Minibinder variants against a CopG family transcriptional regulator

This site on a CopG family transcriptional regulator from Enterobacterales posed a mixed chemical problem. Its strands exposed tryptophan and isoleucine side chains among arginines, and the neighboring helices and loops added lysines and more nonpolar surface. A binder had to cover the greasy parts while leaving the charged and polar groups either paired or open to water.

Target sequence: MSTKTGHTETTSIRNNRIIRRAIIPQKYHHAAKLMAKSLNIPVGEIYDEAVESFLIAPSLDLNDYIRVGRKNNPPKVSFWLDVRVSNKAQTLAELLGITEHEVLLTAIIAYAKKHKFDRVRI

Starting minibinder, 92 residues: MKKELYADVEDQIPDLVEAYFQELEKEYGEKAEEIVRNVFQELRKAFKKRVKEGLDFTLKEFVEATADEVFSKFDNPKLKEIFYRVFEKFIQ

Predicted complex (target, then binder):
């Protein structure tokens, strides 16, 4: 009987991932880490799912997007994101005339609200 | 398990990146983003190589084993000094 978890090095560690930065509230980032831990997956896969699920049917109304100013922003969080997910977000950003950061942030905040990240203990 | 160890190290790297960003921005301002990207490109190469070789390591063991070589590729010793100061606080 197989007791292996398969190709352990073929998971998110071996996927093409890039660092992205966004002004994600620290409480939400912490909640994403806890969710990932409870699911036994890397936190980058939580962010992949957050962005991918948003991109299935993204809003084309610019009023639905969180806008990021050029100064006095809250602290940023750095995170791994699958490069293909990032490319899709960038393509949408270009179509809408906004930044990839604004697309990623909007998607991640929507996911955080859906999953009640504001109710997670630190 | 090696899978769980690598995932744990991989998940900590972006938080270390952000801590390093914040300290570098104090000294290098706008240039910090390019510097951090280049440093962590090299660190990620080292990480993937050690994973491919099947080595066991924690984040601390990884940094101690690879950071000196990574920073030798940059002609600015302050980059390493700041990195180790940030890293020491990060692992407390």
């Amino acid at each position: 009987m197989s007791t292996k978890t398969g190709h352990t090095e073929t998971t998110s560690i071996r996927n093409n991932r890039i660092i992205r930065r966004a002004i994600i509230p620290q409480k939400y980032h912490h909640a994403a880490k806890l969710m990932a831990k409870s699911l036994n997956i890397p936190v980058g896969e939580i962010y992949d799912e957050a962005v991918e699920s948003f991109l299935i049917a993204p809003s084309l109304d610019l009023n639905d997007y969180i806008r990021v100013g050029r100064k006095n922003n809250p602290p940023k969080v750095s995170f791994w994101l699958d490069v293909r997910v990032s490319n899709k977000a960038q393509t949408l950003a270009e179509l809408l005339g906004i930044t990839e950061h604004e697309v990623l942030l909007t998607a991640i905040i929507a996911y955080a609200k859906k999953h009640k990240f504001d109710r997670v203990r630190i | 398990m090696k899978k769980e160890l690598y995932a744990d190290v991989e998940d900590q790297i972006p938080d270390l990146v952000e801590a390093y960003f914040q300290e570098l921005e104090k000294e290098y301002g706008e240039k910090a983003e390019e510097i951090v990207r280049n440093v962590f490109q090299e660190l990620r190469k080292a990480f993937k190589k050690r994973v491919k070789e099947g080595l066991d390591f924690t984040l601390k063991e990884f940094v101690e084993a690879t950071a000196d070589e990574v920073f030798s590729k940059f002609d600015n010793p302050k980059l390493k000094e700041i990195f180790y100061r940030v890293f020491e606080k990060f692992i407390q």

The binder laid its first helix across the target's strands and beside target P42 and V43, while its second helix reached target W80 and I13. All structures and binding outcomes here were computational predictions, and none was measured. Each variant was made from, and compared with, the best design so far, called the template.

1. D11V replaced an aspartate in the binder's first helix that rested against target P42 and V43 and hydrogen-bonded to the V43 backbone. The substitution was predicted to weaken binding greatly. The variant could not be placed reliably on the target, possibly because a valine side chain cannot accept that hydrogen bond.

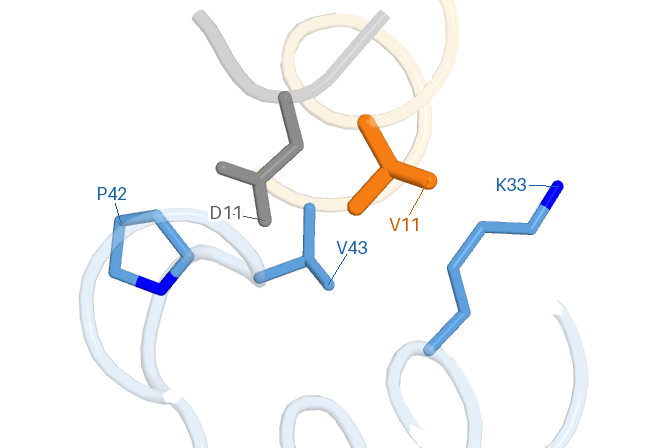
D11V beside target K33, P42 and V43, with the old side chain in gray, the new one in orange and target residues in blue. Each close-up shows one of several predicted models, with close polar atoms joined by dashes; the discussion ignores those that don't recur across predictions.

2. D15F put an aromatic ring one turn farther along, where the aspartate had made a hydrogen bond to target H29 and a salt bridge to target K33. The predicted effect was strongly negative. No dependable binding mode emerged, and the likely cost was leaving those polar side chains without their partner.

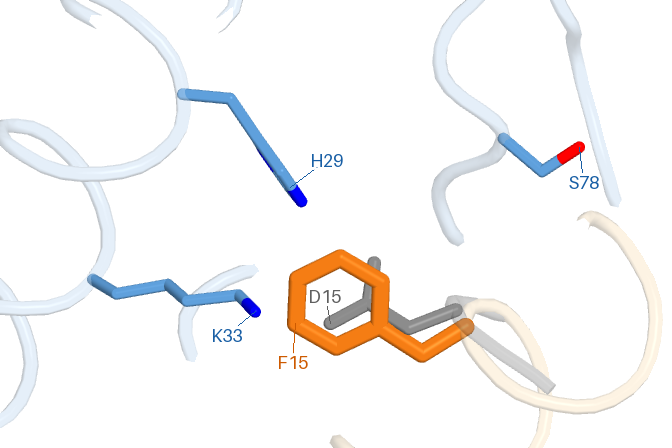
D15F, with the variant laid onto the template's pose, near target H29, K33 and S78.

3. F21R exchanged the binder phenylalanine that lay against target R21 for an arginine. This variant was a much poorer predicted binder, and its position on the target was uncertain. An aromatic face can pair favorably with arginine, whereas another positive charge may have been repelled.

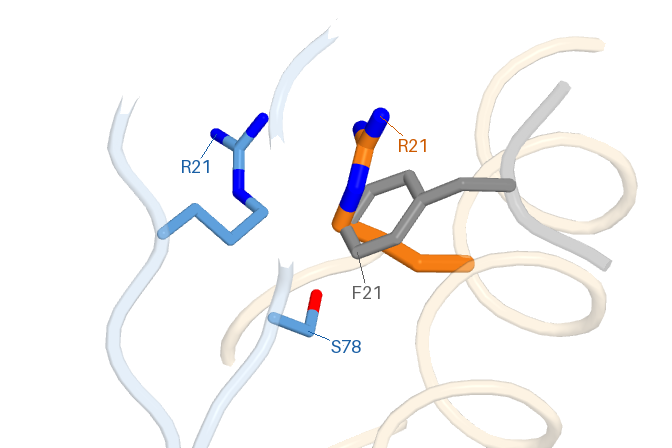
F21R with target R21 and S78.

4. D11L put leucine in place of the aspartate that touched target P42 and bonded to the backbone of target V43. Predicted binding weakened sharply, with no well-defined complex. Leucine suits a helix better than valine does, so the missing carboxylate seemed a likelier cause than helix stability.

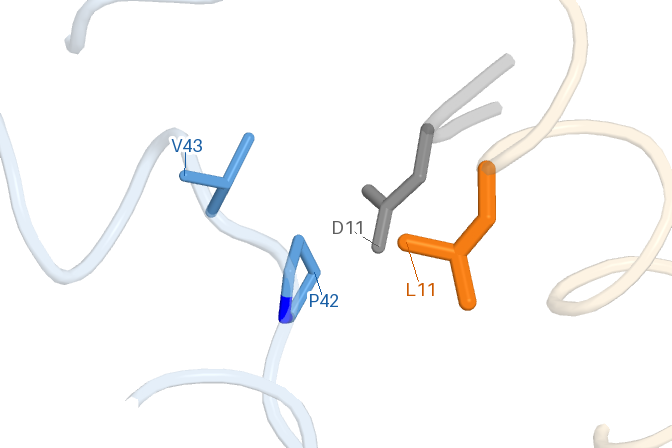
D11L with target P42 and V43.

5. E18T shortened a first-helix glutamate that formed a salt bridge with target R21, hydrogen-bonded to target S78 and leaned on target K76. The predicted effect was negative. The new contacts could not be assigned with confidence, but threonine lacks the charge and probably lacked the reach to join those partners.

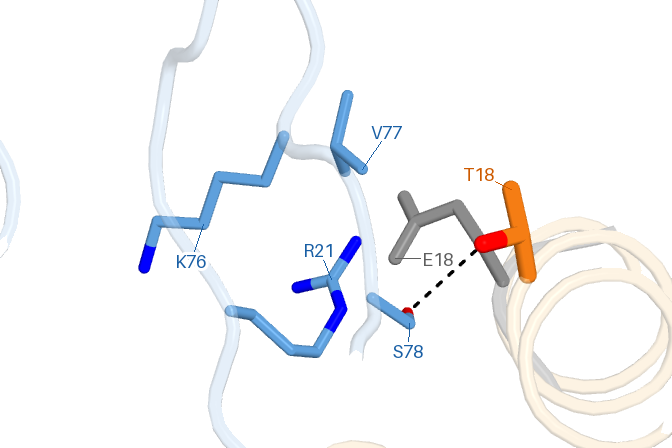
E18T among target R21, K76, V77 and S78.

6. K48V changed a second-helix lysine that had no consistent contact with the target. It was predicted to strengthen binding greatly, and the variant became the template. The valine settled against target I13, and binder R44 gained a hydrogen bond to the backbone of target R14, although binder E25 lost its salt bridge to target R21. A compact nonpolar side chain probably covered the isoleucine better than a mobile, charged one.

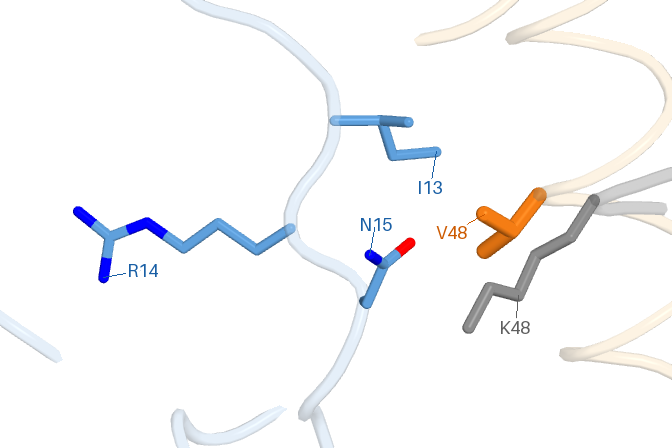
K48V with target I13, R14 and N15.

7. D11K, made on the K48V template, reversed the charge of the aspartate held against target P42 and V43. The result was a far poorer predicted binder. The lysine found no lasting partner and the binder shifted. Binder E33 gained salt bridges to target R21 and K76, but binder E10, P14 and D15 lost contacts with target P42, F79 and K33, respectively. The aspartate had apparently helped hold the first helix in place.

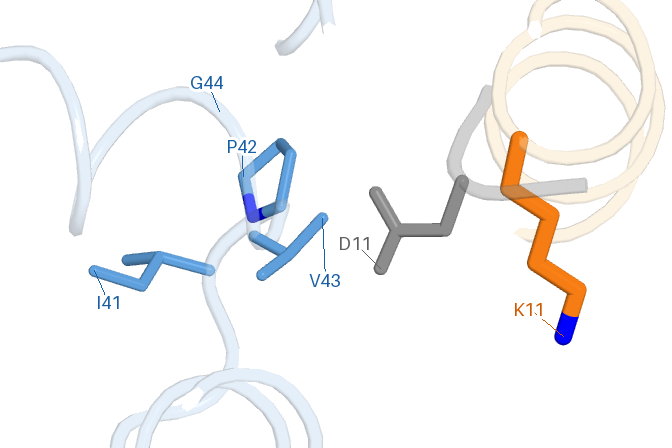
D11K beside target I41, P42, V43 and G44.

8. D11N swapped the same aspartate, with its hydrogen bond to the target V43 backbone, for a neutral amide of similar shape. The predicted effect was large and negative. Asparagine kept that bond and the packing against target P42 and V43, and only binder F47's contact with target I13 disappeared, so the contacts hardly explained the loss. The negative charge itself may have mattered, since the amino end of a helix, where target V43 sat, favors an anion.

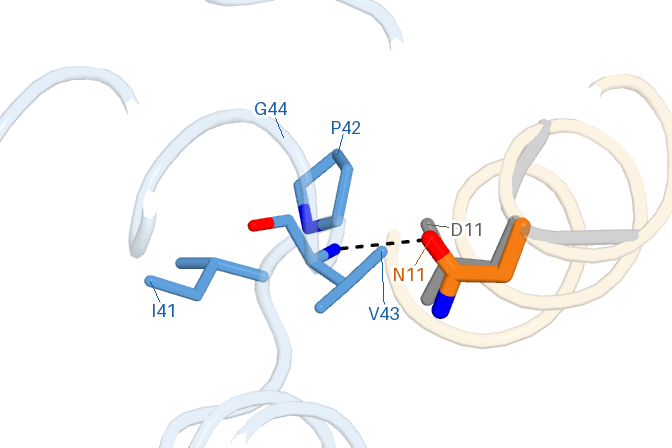
D11N beside target I41, P42, V43 and G44.

9. P14A replaced a proline within the first helix that pressed on target I19, S78, F79 and W80. Predicted binding strengthened markedly, and the substitution joined K48V in the template. Alanine only grazed target S78, F79 and W80, but binder A7 now met target I41, binder E18 met target K76, and binder E25 regained its salt bridge to target R21. Proline interrupts helical hydrogen bonding, so its removal plausibly let the helix seat better along its length.

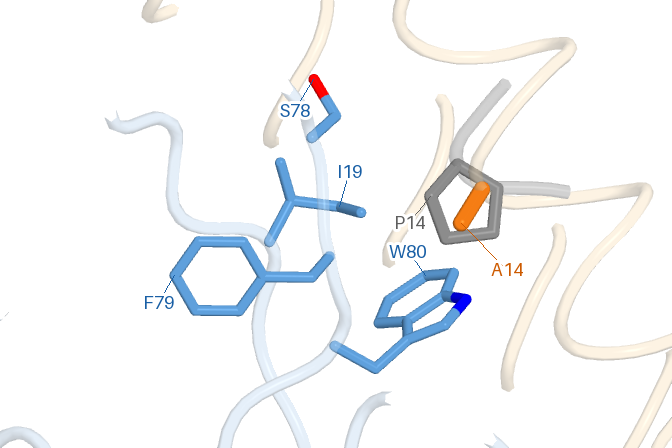
P14A facing target I19, S78, F79 and W80.

10. V17Y enlarged a first-helix valine that touched target I19 and S78. Predicted binding was essentially unchanged, and the template kept its valine. Tyrosine lay against target I19 and R21, while binder E18 lost contact with target K76 and binder E25 lost its salt bridge. Binder R37 also no longer sat near the like charge of target R20, so gains and losses may have cancelled.

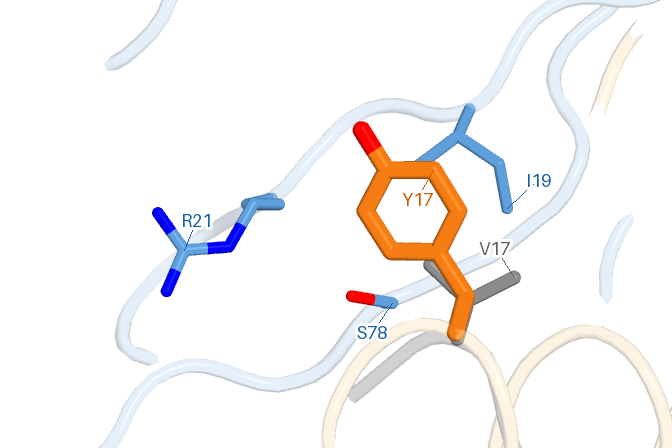
V17Y with target I19, R21 and S78.

11. R44Y replaced a second-helix arginine that hydrogen-bonded to the backbone of target R14 and lay against target W80 and the similarly charged R17. The variant was a poorer predicted binder. Tyrosine made packing contacts with all of these residues, and binder R37 reached target I19, but this apparently did not repay the lost backbone bond.

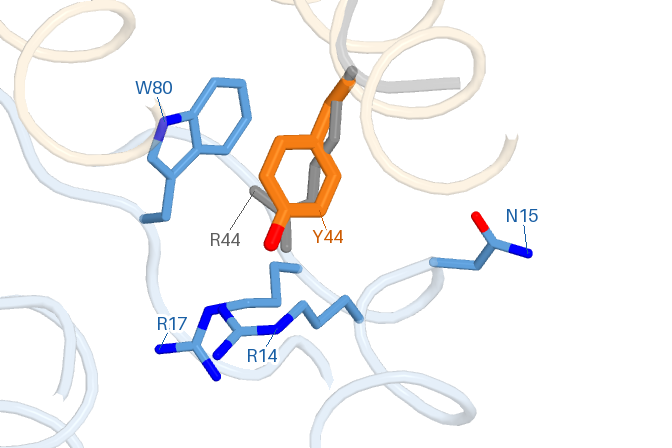
R44Y with target R14, N15, R17 and W80.

12. R44E reversed the charge of that arginine, which sat against target R17 and W80 while bonding to the target R14 backbone. It was predicted to weaken binding substantially. Glutamate kept only the W80 contact and formed no salt bridge with R17, and binder K3 lost touch with target N40. Arginine's reach and ability to donate hydrogen bonds seemed to outweigh any repulsion.

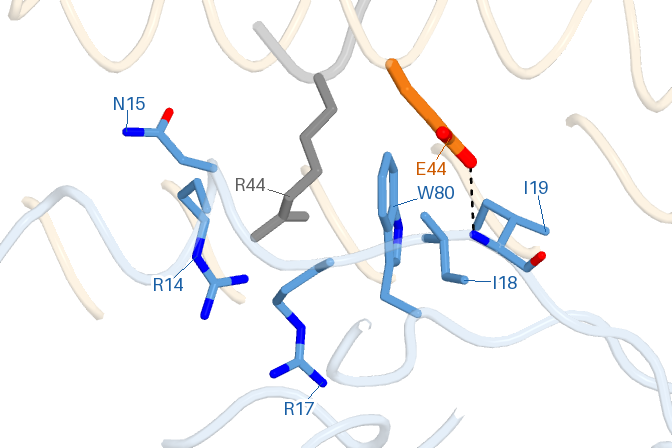
R44E among target R14, N15, R17, I18, I19 and W80.

13. R44D put a shorter acid in place of the same arginine, with its contacts to target R14, R17 and W80. The predicted effect was strongly negative. The binder moved, the aspartate still touched W80, and both it and binder E10 formed salt bridges with target R14. Like tyrosine and glutamate, it made no bond to the R14 backbone, which suggested that the new ion pairs could not replace that anchor.

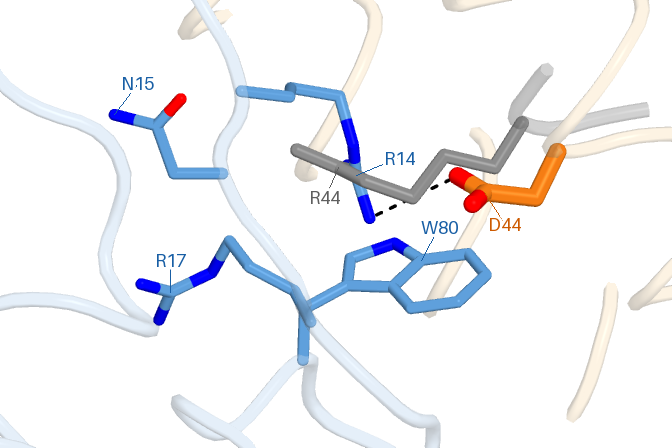
R44D with target R14, N15, R17 and W80.

14. V17A trimmed the binder valine that rested on target I19 and S78. This variant was a better predicted binder and became the template. Alanine still touched target I19, binder A14 now sat against target F79, and binder R44 added a hydrogen bond to the backbone of target S12. Alanine's preference for helices may have improved the fit. Size alone was an unlikely explanation, given that tyrosine had been tolerated.

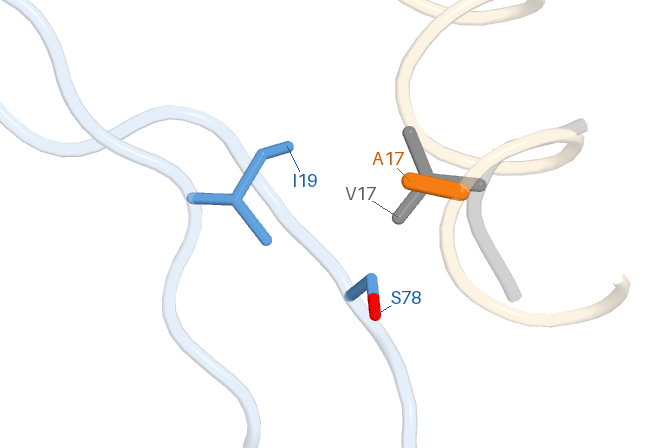
V17A with target I19 and S78.

15. E4T removed a glutamate near the start of the first helix that formed a salt bridge with target K37. The predicted effect was negligible, and the substitution was not kept. Threonine only brushed target N40, and binder R44 lost its bond to target S12, while binder Y6, F47 and K52 gained contact with target I13. That packing may have offset the polar losses.

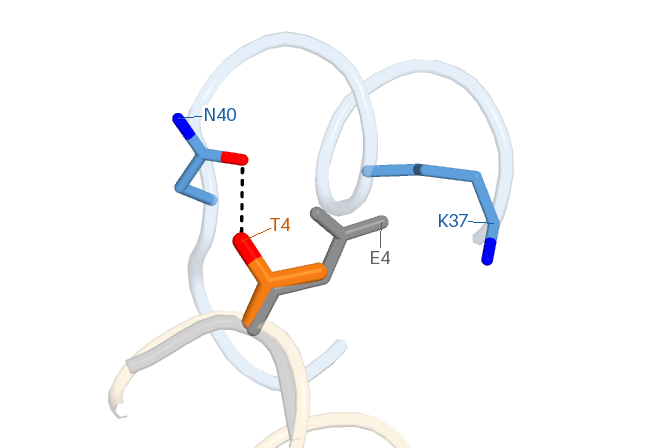
E4T near target K37 and N40.

16. F40M put a flexible side chain in the second helix, where phenylalanine had made only glancing contact with target I19 and W80. Predicted binding stayed about level, so the template was retained. Methionine fitted more closely against both, binder R37 reached target I18 and I19, and binder F47 met target I13. Binder A14, R44 and V48 lost contacts with target F79, S12 and R14, respectively, in what looked like an even trade.

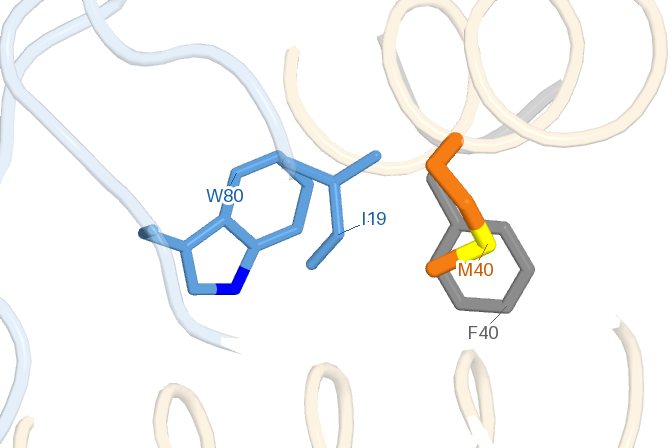
F40M with target I19 and W80.

17. M1G removed the side chain of the binder's first residue, which lay in a loop and had no persistent target contact. The variant was neither a better nor a poorer predicted binder and was not carried forward. Glycine did not engage the target either, consistent with a position outside the interface.

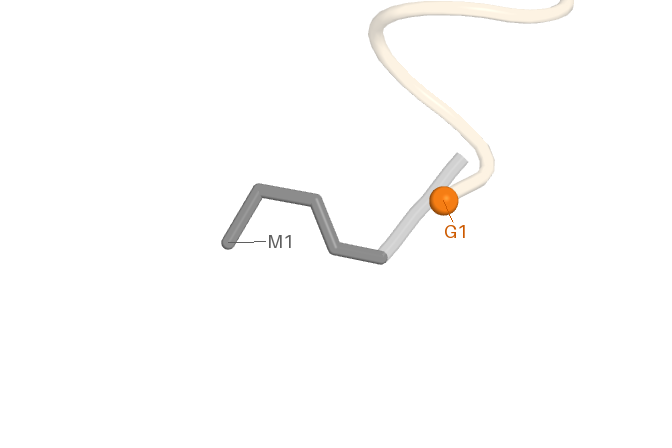
M1G, with the template laid onto the variant's pose and no target residue close enough to draw.

The best design combined K48V, P14A and V17A. It was a far better predicted binder than the starting design, and its interface was modelled with confidence.

Final sequence: MKKELYADVEDQIADLAEAYFQELEKEYGEKAEEIVRNVFQELRKAFVKRVKEGLDFTLKEFVEATADEVFSKFDNPKLKEIFYRVFEKFIQ

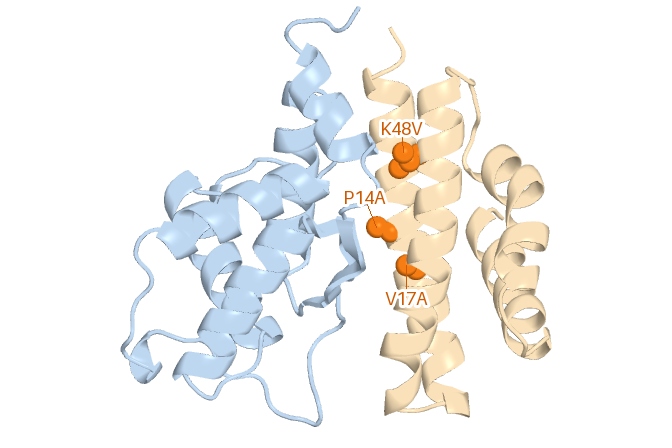
The final complex, with the target in pale blue, the binder in pale orange and the side chains that differ from the start as orange spheres.

For this target, the predictions favored an acidic first helix with small residues facing the strands. Binder position 11 needed aspartate against the target V43 backbone, and nonpolar, positive and even amide replacements were costly. Binder D15 paired with target K33, binder E18 joined target R21 and S78, and the ring of binder F21 covered target I19 and R21, although each was compared with only one alternative. Alanine was preferred at binder positions 14 and 17, over target F79 and I19. Binder E10 and I13 lay on target W80 but were not varied.

On the second helix, the predictions favored arginine at position 44, bonding to the backbone of target S12 and R14, and a compact nonpolar residue at position 48 against target I13. Binder positions 1, 4 and 40 tolerated the substitutions tried. The choices to avoid were proline at binder position 14, loss of the carboxylates at 11, 15 or 18, arginine at 21, and an acid at 44, however inviting the nearby target arginines made it look.